# A minibinder against an FkbM family methyltransferase

The surface in question centres on a helical stretch near the target's N-terminus, where aromatic and small aliphatic side chains lie among acidic ones, bordered by loops and strands. The target is an FkbM family methyltransferase from Sulfolobus islandicus, possibly a single domain of it.

Target sequence: MIFTYGKTRIEVPPGYEFVYYATFIAGEWDFLKVRKSDMVLDAGAFIGDFTVKVAKKAKEVVAVEPLPWAFQLLKKNVEMNELKNVVLVNKALYDVDGVKVKISDEGTASKIGIEVETTTVESLGKFSVVKMDIEGAEGKLFERREWLSYVKQKSYTVKRT

Starting binder, 93 residues: NELQEIIDQLEALLKELAELTDADDDDDDDDDDDDEAIGKIPPKVLRRILRRLRRLLRRFARLDPENYTKRDRRIIRAAARTVRRIRRVLRRR

The two are predicted to dock like this:
Amino acid sequence: MIFTYGKTRIEVPPGYEFVYYATFIAGEWDFLKVRKSDMVLDAGAFIGDFTVKVAKKAKEVVAVEPLPWAFQLLKKNVEMNELKNVVLVNKALYDVDGVKVKISDEGTASKIGIEVETTTVESLGKFSVVKMDIEGAEGKLFERREWLSYVKQKSYTVKRT
Amino acid sequence: NELQEIIDQLEALLKELAELTDADDDDDDDDDDDDEAIGKIPPKVLRRILRRLRRLLRRFARLDPENYTKRDRRIIRAAARTVRRIRRVLRRR
């Protein structure tokens, strides 16, 4: 289903229509104030709802989504909105670059998971705004503090063990 | 009306989950503790709550209401955040 919010269009998969309402109507991420000078990391971009909402306000958005089917929609949504300042990354955000990990995919009948390649925040760049909605790896990412020194606004939660 | 019914049922499910985690109502926004507390809930219970939240959110999407109160937006945000948290916890297993 394709929703329209102003001049922005977003396609959402069946059963995920709430993503449009949460991001665009309820303003789930609106506490992140994106400026034209901001380098934005959309970690766990899913279908690109946050990315397409903020891209015209940002200097650049790097959108990271490991799930292949979600990444296909992310790419479609970026292209449909003619966004030129978005870098798309079909990898899992992790503390180690260039290895293979298995992730869960609730969008399929598979119980085995999907093998994806990893990347690090450091490999992607320096970001002033970070939206992070990823599985399992968050705590290890926050143990490395170099990239944190550039972050002015963040949505991520610190992992608690 | 139908919008208010959906919002009330979403709020009731959020309160049910909060009771299972013994969560506090104060304004201290320490959301990181919720993932750990949710992780102590049996997966069968979490899957039941997740199914109910998703069903209500699908009804909300089909309704496509034109007007939202401040309460409506707050509850929709909380419900969406909760769906993501439960899915994150279930995926770790």

All structures and effects here are computed predictions, judged at the interface rather than measured. Each design adds substitutions to the template, meaning the best binder so far. The first template is the starting sequence, which has no reliably predicted placement on the target.

## The binder's helices and connecting loop

Q: What happens with D32S in the binder's second helix and R91Y in its fourth?

A: The design is predicted to bind more weakly. Two charges are removed, but neither version docks convincingly, so contacts offer no explanation.

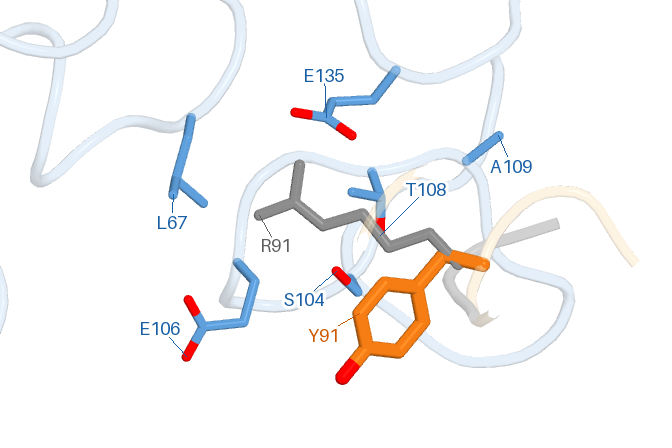
R91Y near target S104, E106 and E135, with the old side chain gray, the new one orange and target residues blue, as in all close-ups. Throughout, dashed lines are the polar contacts of just the one model drawn; a bond that most other predictions lack is treated as absent in the text.

Q: What about A61G in the third helix, with D64G in the following loop?

A: Predicted binding is weaker. Glycines may loosen the backbone, though with placement still uncertain, that is conjecture.

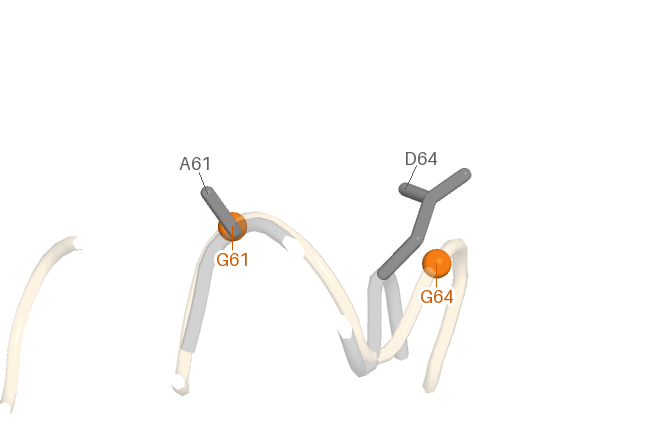
A61G and D64G, with the old binder overlaid on the new pose and no target residue near enough to draw.

Q: What does R77V do in the fourth helix?

A: This design is predicted to bind far more tightly and becomes the template. The binder now has a credible placement, with V77 against target I25 and A26. A compact hydrophobic group probably suits this patch better than a long, charged arginine.

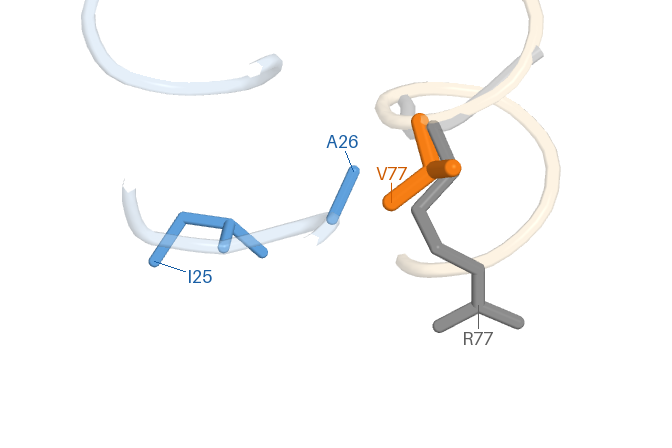
R77V beside target I25 and A26, with the old binder overlaid on the new pose.

## The fourth helix and neighbouring loops

Q: How does the loop substitution N67D fare alongside R84S?

A: The pair is predicted to bind more weakly. Position 67 makes no lasting contact either way. R84 lies against target F18 and A22, hydrogen-bonds to T23 and forms salt bridges with E28 and D49, whereas serine offers only a hydrogen bond to E28. Lost reach and charge may be responsible, though the substitutions are not separated.

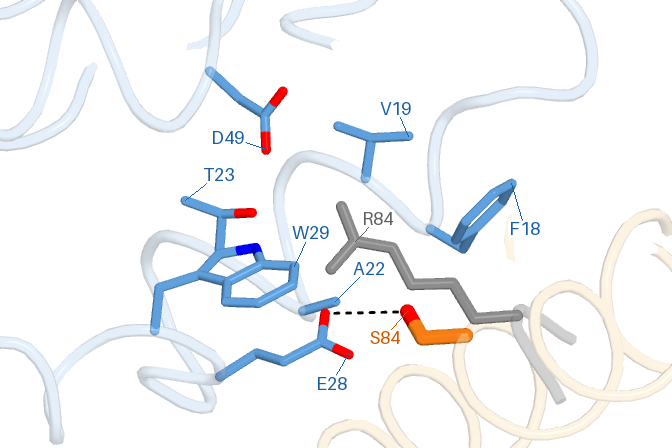
R84S among target F18, T23, E28 and D49.

Q: And R73M, earlier in that helix?

A: Predicted binding is much weaker. R73 hydrogen-bonds to the backbone of target I25; methionine rests against I25 but cannot donate that bond. Binder A61 also loses touch with target Y21. Hydrophobic contact seems a poor replacement for the polar link.

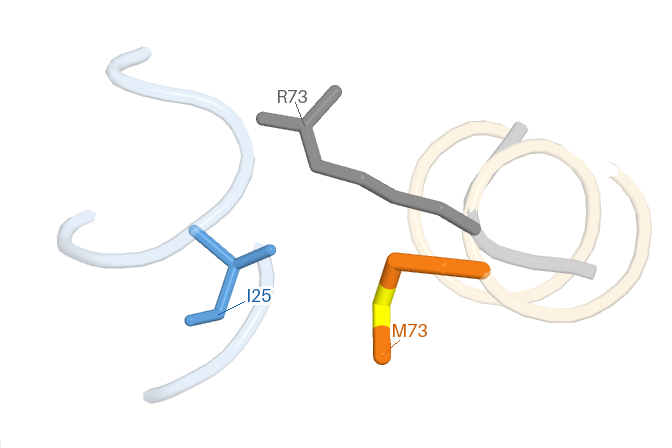
R73M beside target I25.

Q: What follows from R92K, in the binder's tail?

A: The design is predicted to bind far more weakly. The charge is conserved, and neither residue holds a consistent target contact, so the contacts leave this unexplained.

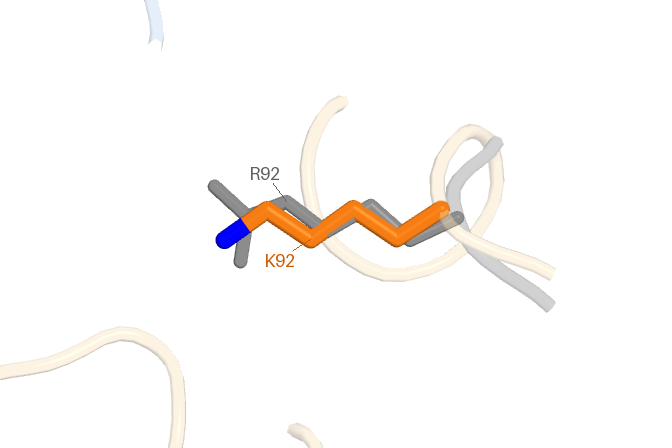
R92K, with the old binder overlaid on the new pose and no target residue within drawing range.

## Facing the target's aromatic residues

Q: What is the effect of A61Q?

A: Much weaker binding is predicted. Binder A61 nestles among target M1, F3, E17 and Y21, and with glutamine the binder has no dependable placement. The longer, polar side chain probably does not fit.

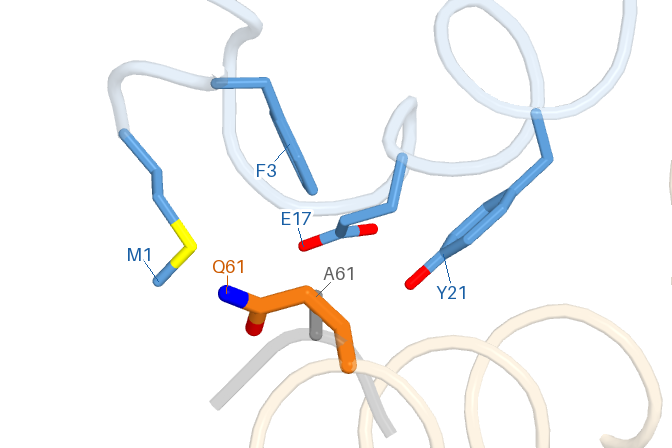
A61Q among target M1, F3, E17 and Y21.

Q: How about A80I, in the fourth helix?

A: It too is predicted to bind far more weakly. Alanine sits against target F18, Y21 and A22, while isoleucine leaves the docking uncertain. Even a hydrophobic side chain can apparently be too bulky here.

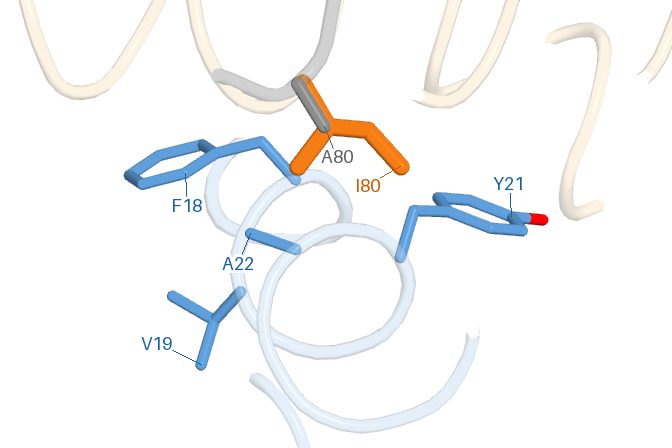
A80I near target F18, Y21 and A22, with the variant overlaid on the earlier design's pose.

Q: What comes of combining D32Q with R54Y in the third helix?

A: Predicted binding weakens sharply. Glutamine gives up binder D32's salt bridge to target K159. Tyrosine trades R54's hydrogen bond to the target's G15 backbone for contact with F18. The binder shifts, and its A61 leaves target M1 and F3. Either substitution could be responsible.

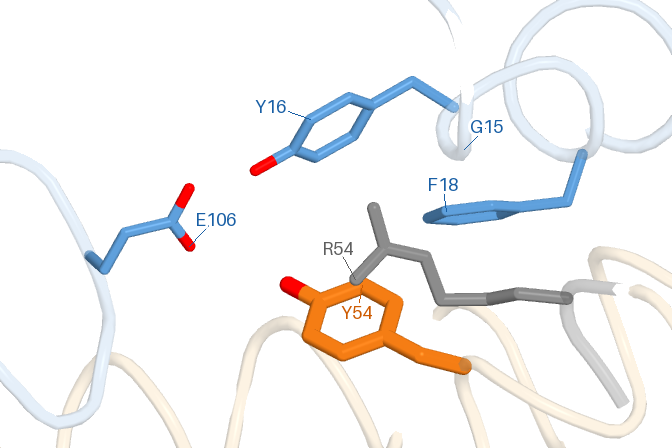
R54Y near target G15, Y16 and F18.

Q: And F60A together with R81N?

A: This design is predicted to bind much more weakly. Binder F60 leans on target Y21, which alanine hardly reaches, and asparagine loses R81's faint contact with target A26. Binder R84's salt bridge to target D49 also goes. Removing the aromatic ring is a plausible cause, but it is not isolated.

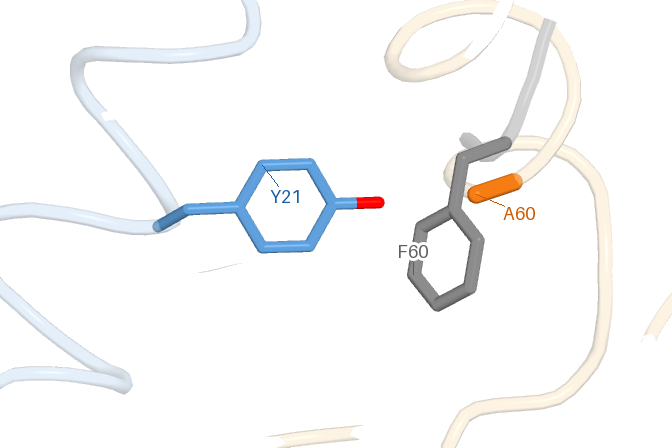
F60A beside target Y21.

## Along the margins of the site

Q: What do R81Y and R92W do together?

A: They give far weaker predicted binding. Tyrosine gains contact with target A26 and E28, and tryptophan with K159, but the binder moves. Losing positive charge near an acidic surface may outweigh the added contact.

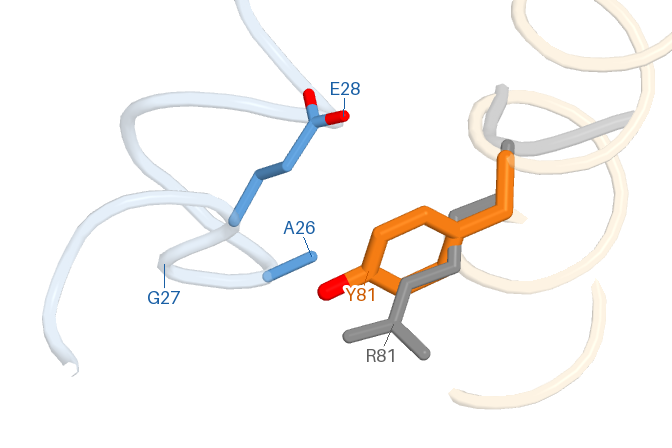
R81Y beside target A26, G27 and E28.

Q: What about L57V, in the third helix?

A: The binder is predicted to bind much more weakly. Leucine contacts target F18; valine touches both E17 and F18 in a shifted arrangement. Binder R54 loses its bond to target G15, and V77 leaves target A26. The shorter, branched side chain may seat the helix differently.

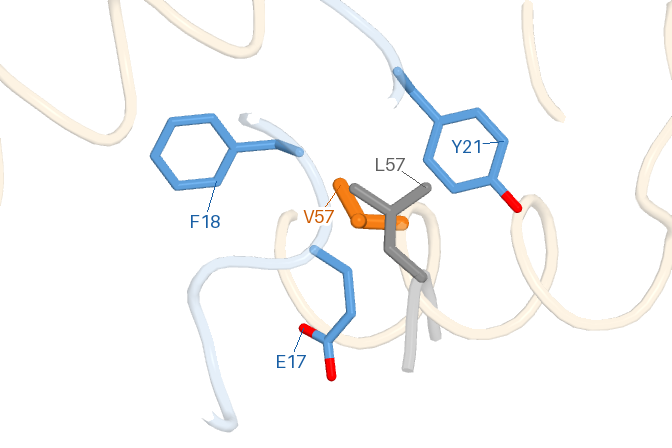
L57V near target E17, F18 and Y21.

Q: How does D34E fare with R54K?

A: The design is predicted to bind more tightly, and both substitutions enter the template. Position 34 has no persistent target contact before or after. Lysine gives up arginine's hydrogen bond to target G15 but lies against both G15 and F18. Its flexible hydrocarbon stem may suit that spot, although neither substitution can be credited alone.

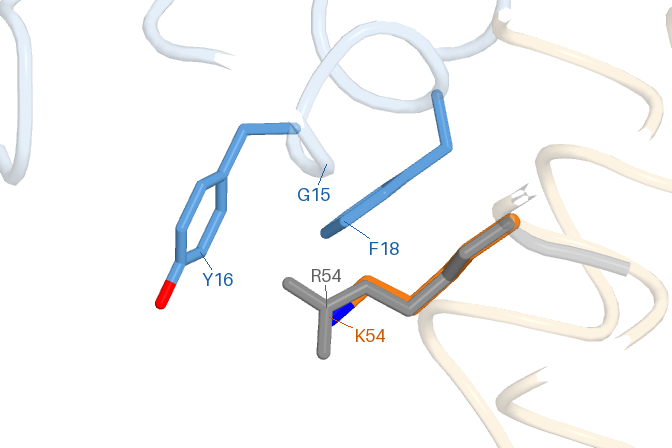
R54K beside target G15, Y16 and F18.

## Around the target's helical stretch

Q: What happens with D32I and A80G?

A: Predicted binding is far weaker. Binder D32 has no stable contact in this template, while A80 meets target F18, Y21 and A22; the variant has no trustworthy placement. Taken with A80I, this suggests that alanine is the fitting size, though D32I may contribute.

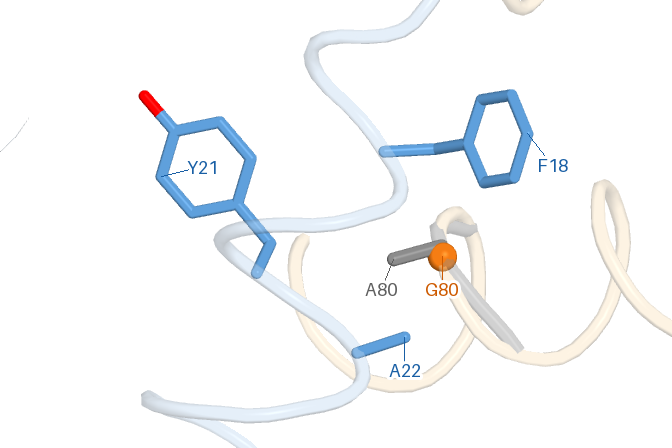
A80G near target F18, Y21 and A22, with the variant overlaid on the earlier design's pose.

Q: And R58N, in the third helix?

A: It is predicted to bind much more weakly. Arginine lies along target P14 and forms a salt bridge with E17. Asparagine instead hydrogen-bonds to the backbone of G15, E17 and F18, and the binder shifts, taking its A61 off target M1 and F3. The new bonds apparently cannot replace arginine's charge and reach.

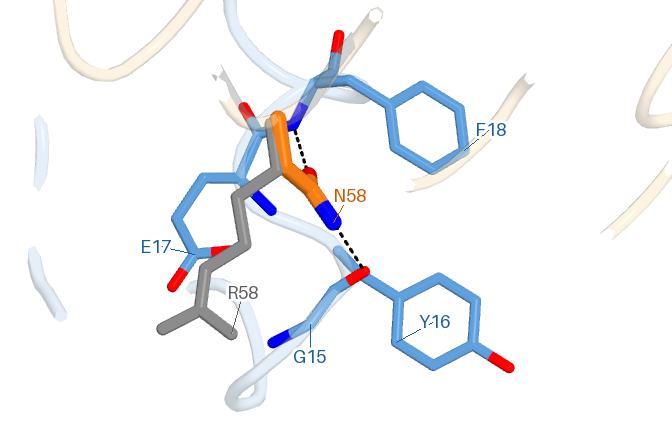
R58N near target G15, E17 and F18, with the old binder overlaid on the new pose.

Q: What does R84N do?

A: Far weaker binding is predicted. Arginine's hydrogen bond to target T23 and salt bridges to E28 and D49 vanish, and asparagine only grazes the surface. Binder R88 picks up target E28, seemingly without compensating. Like serine, asparagine is probably too short and lacks the needed charge.

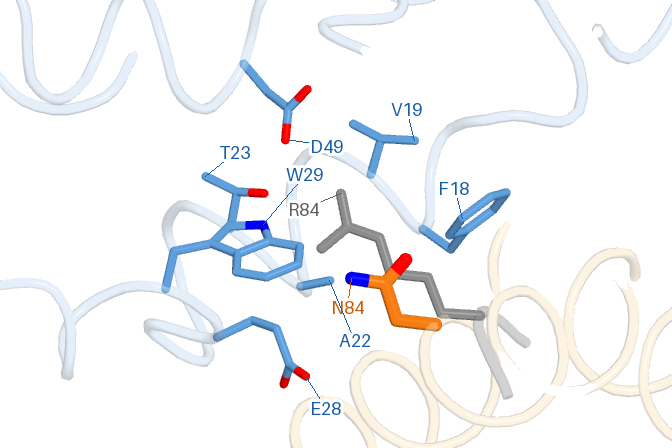
R84N among target F18, T23, E28 and D49.

Q: What about A61G on its own?

A: The design is predicted to bind much more weakly. Glycine makes a backbone hydrogen bond to target Y21 but loses alanine's fit among M1, F3, E17 and Y21. Together with A61Q, this points to a recess sized for a methyl group.

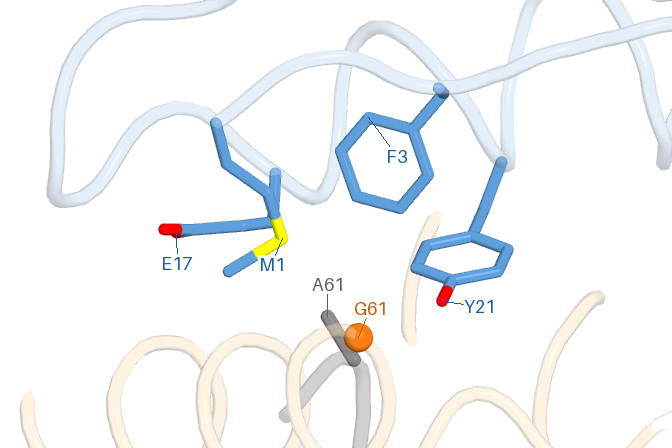
A61G among target M1, F3, E17 and Y21.

Q: How does V83A fare, in the fourth helix?

A: It is predicted to bind more tightly and is carried forward. Both residues touch target F18. With alanine, binder K54 gains target Y16, R81 gains A26, and R84 bonds to the V19 backbone, although R73 and R91 lose some contacts. The smaller, helix-favouring residue may let the binder settle more snugly.

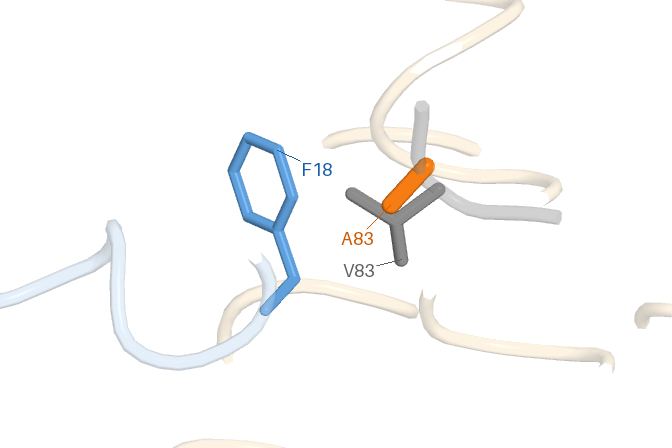
V83A beside target F18.

## The whole interface

The best design carries D34E, R54K, R77V and V83A. It is predicted to bind far more tightly than the start, with a confidently modelled interface.

Final binder: NELQEIIDQLEALLKELAELTDADDDDDDDDDDEDEAIGKIPPKVLRRILRRLKRLLRRFARLDPENYTKRDRRIIVAAARTARRIRRVLRRR

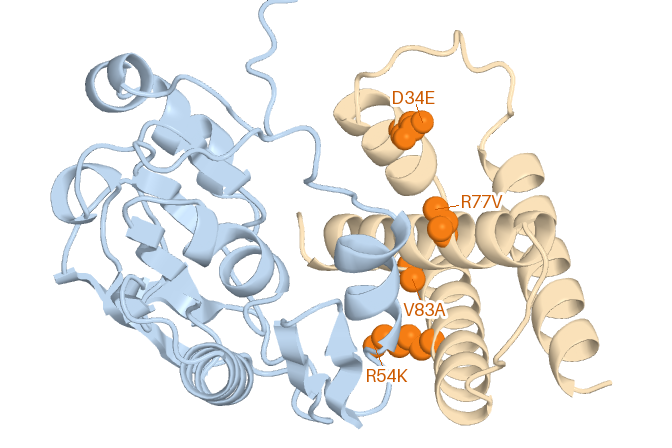
The final complex, with the target pale blue, the binder pale orange and side chains that differ from the start as orange spheres.

The predictions favor a close-fitting hydrophobic centre on the binder's third and fourth helices: V77 against target I25 and A26, alanines at 61 and 80 beside target Y21, L57 and A83 against target F18, and probably the ring of F60 on Y21.

Around that centre, they favor long, positively charged side chains. Binder R58 pairs with target E17, R84 pairs with E28 and D49, R73 bonds to the I25 backbone, and K54 covers G15, Y16 and F18. Binder R87, R91 and R92 add modelled salt bridges to target E106, D133 and E138, respectively.

The predictions argue against arginine at 77, enlarging or removing the methyl groups at 61 and 80, shortening L57, and replacing R58, R73 or R84 with neutral residues. Extra contacts alone are no assurance, since designs that gain them while shifting the binder are predicted to bind more weakly.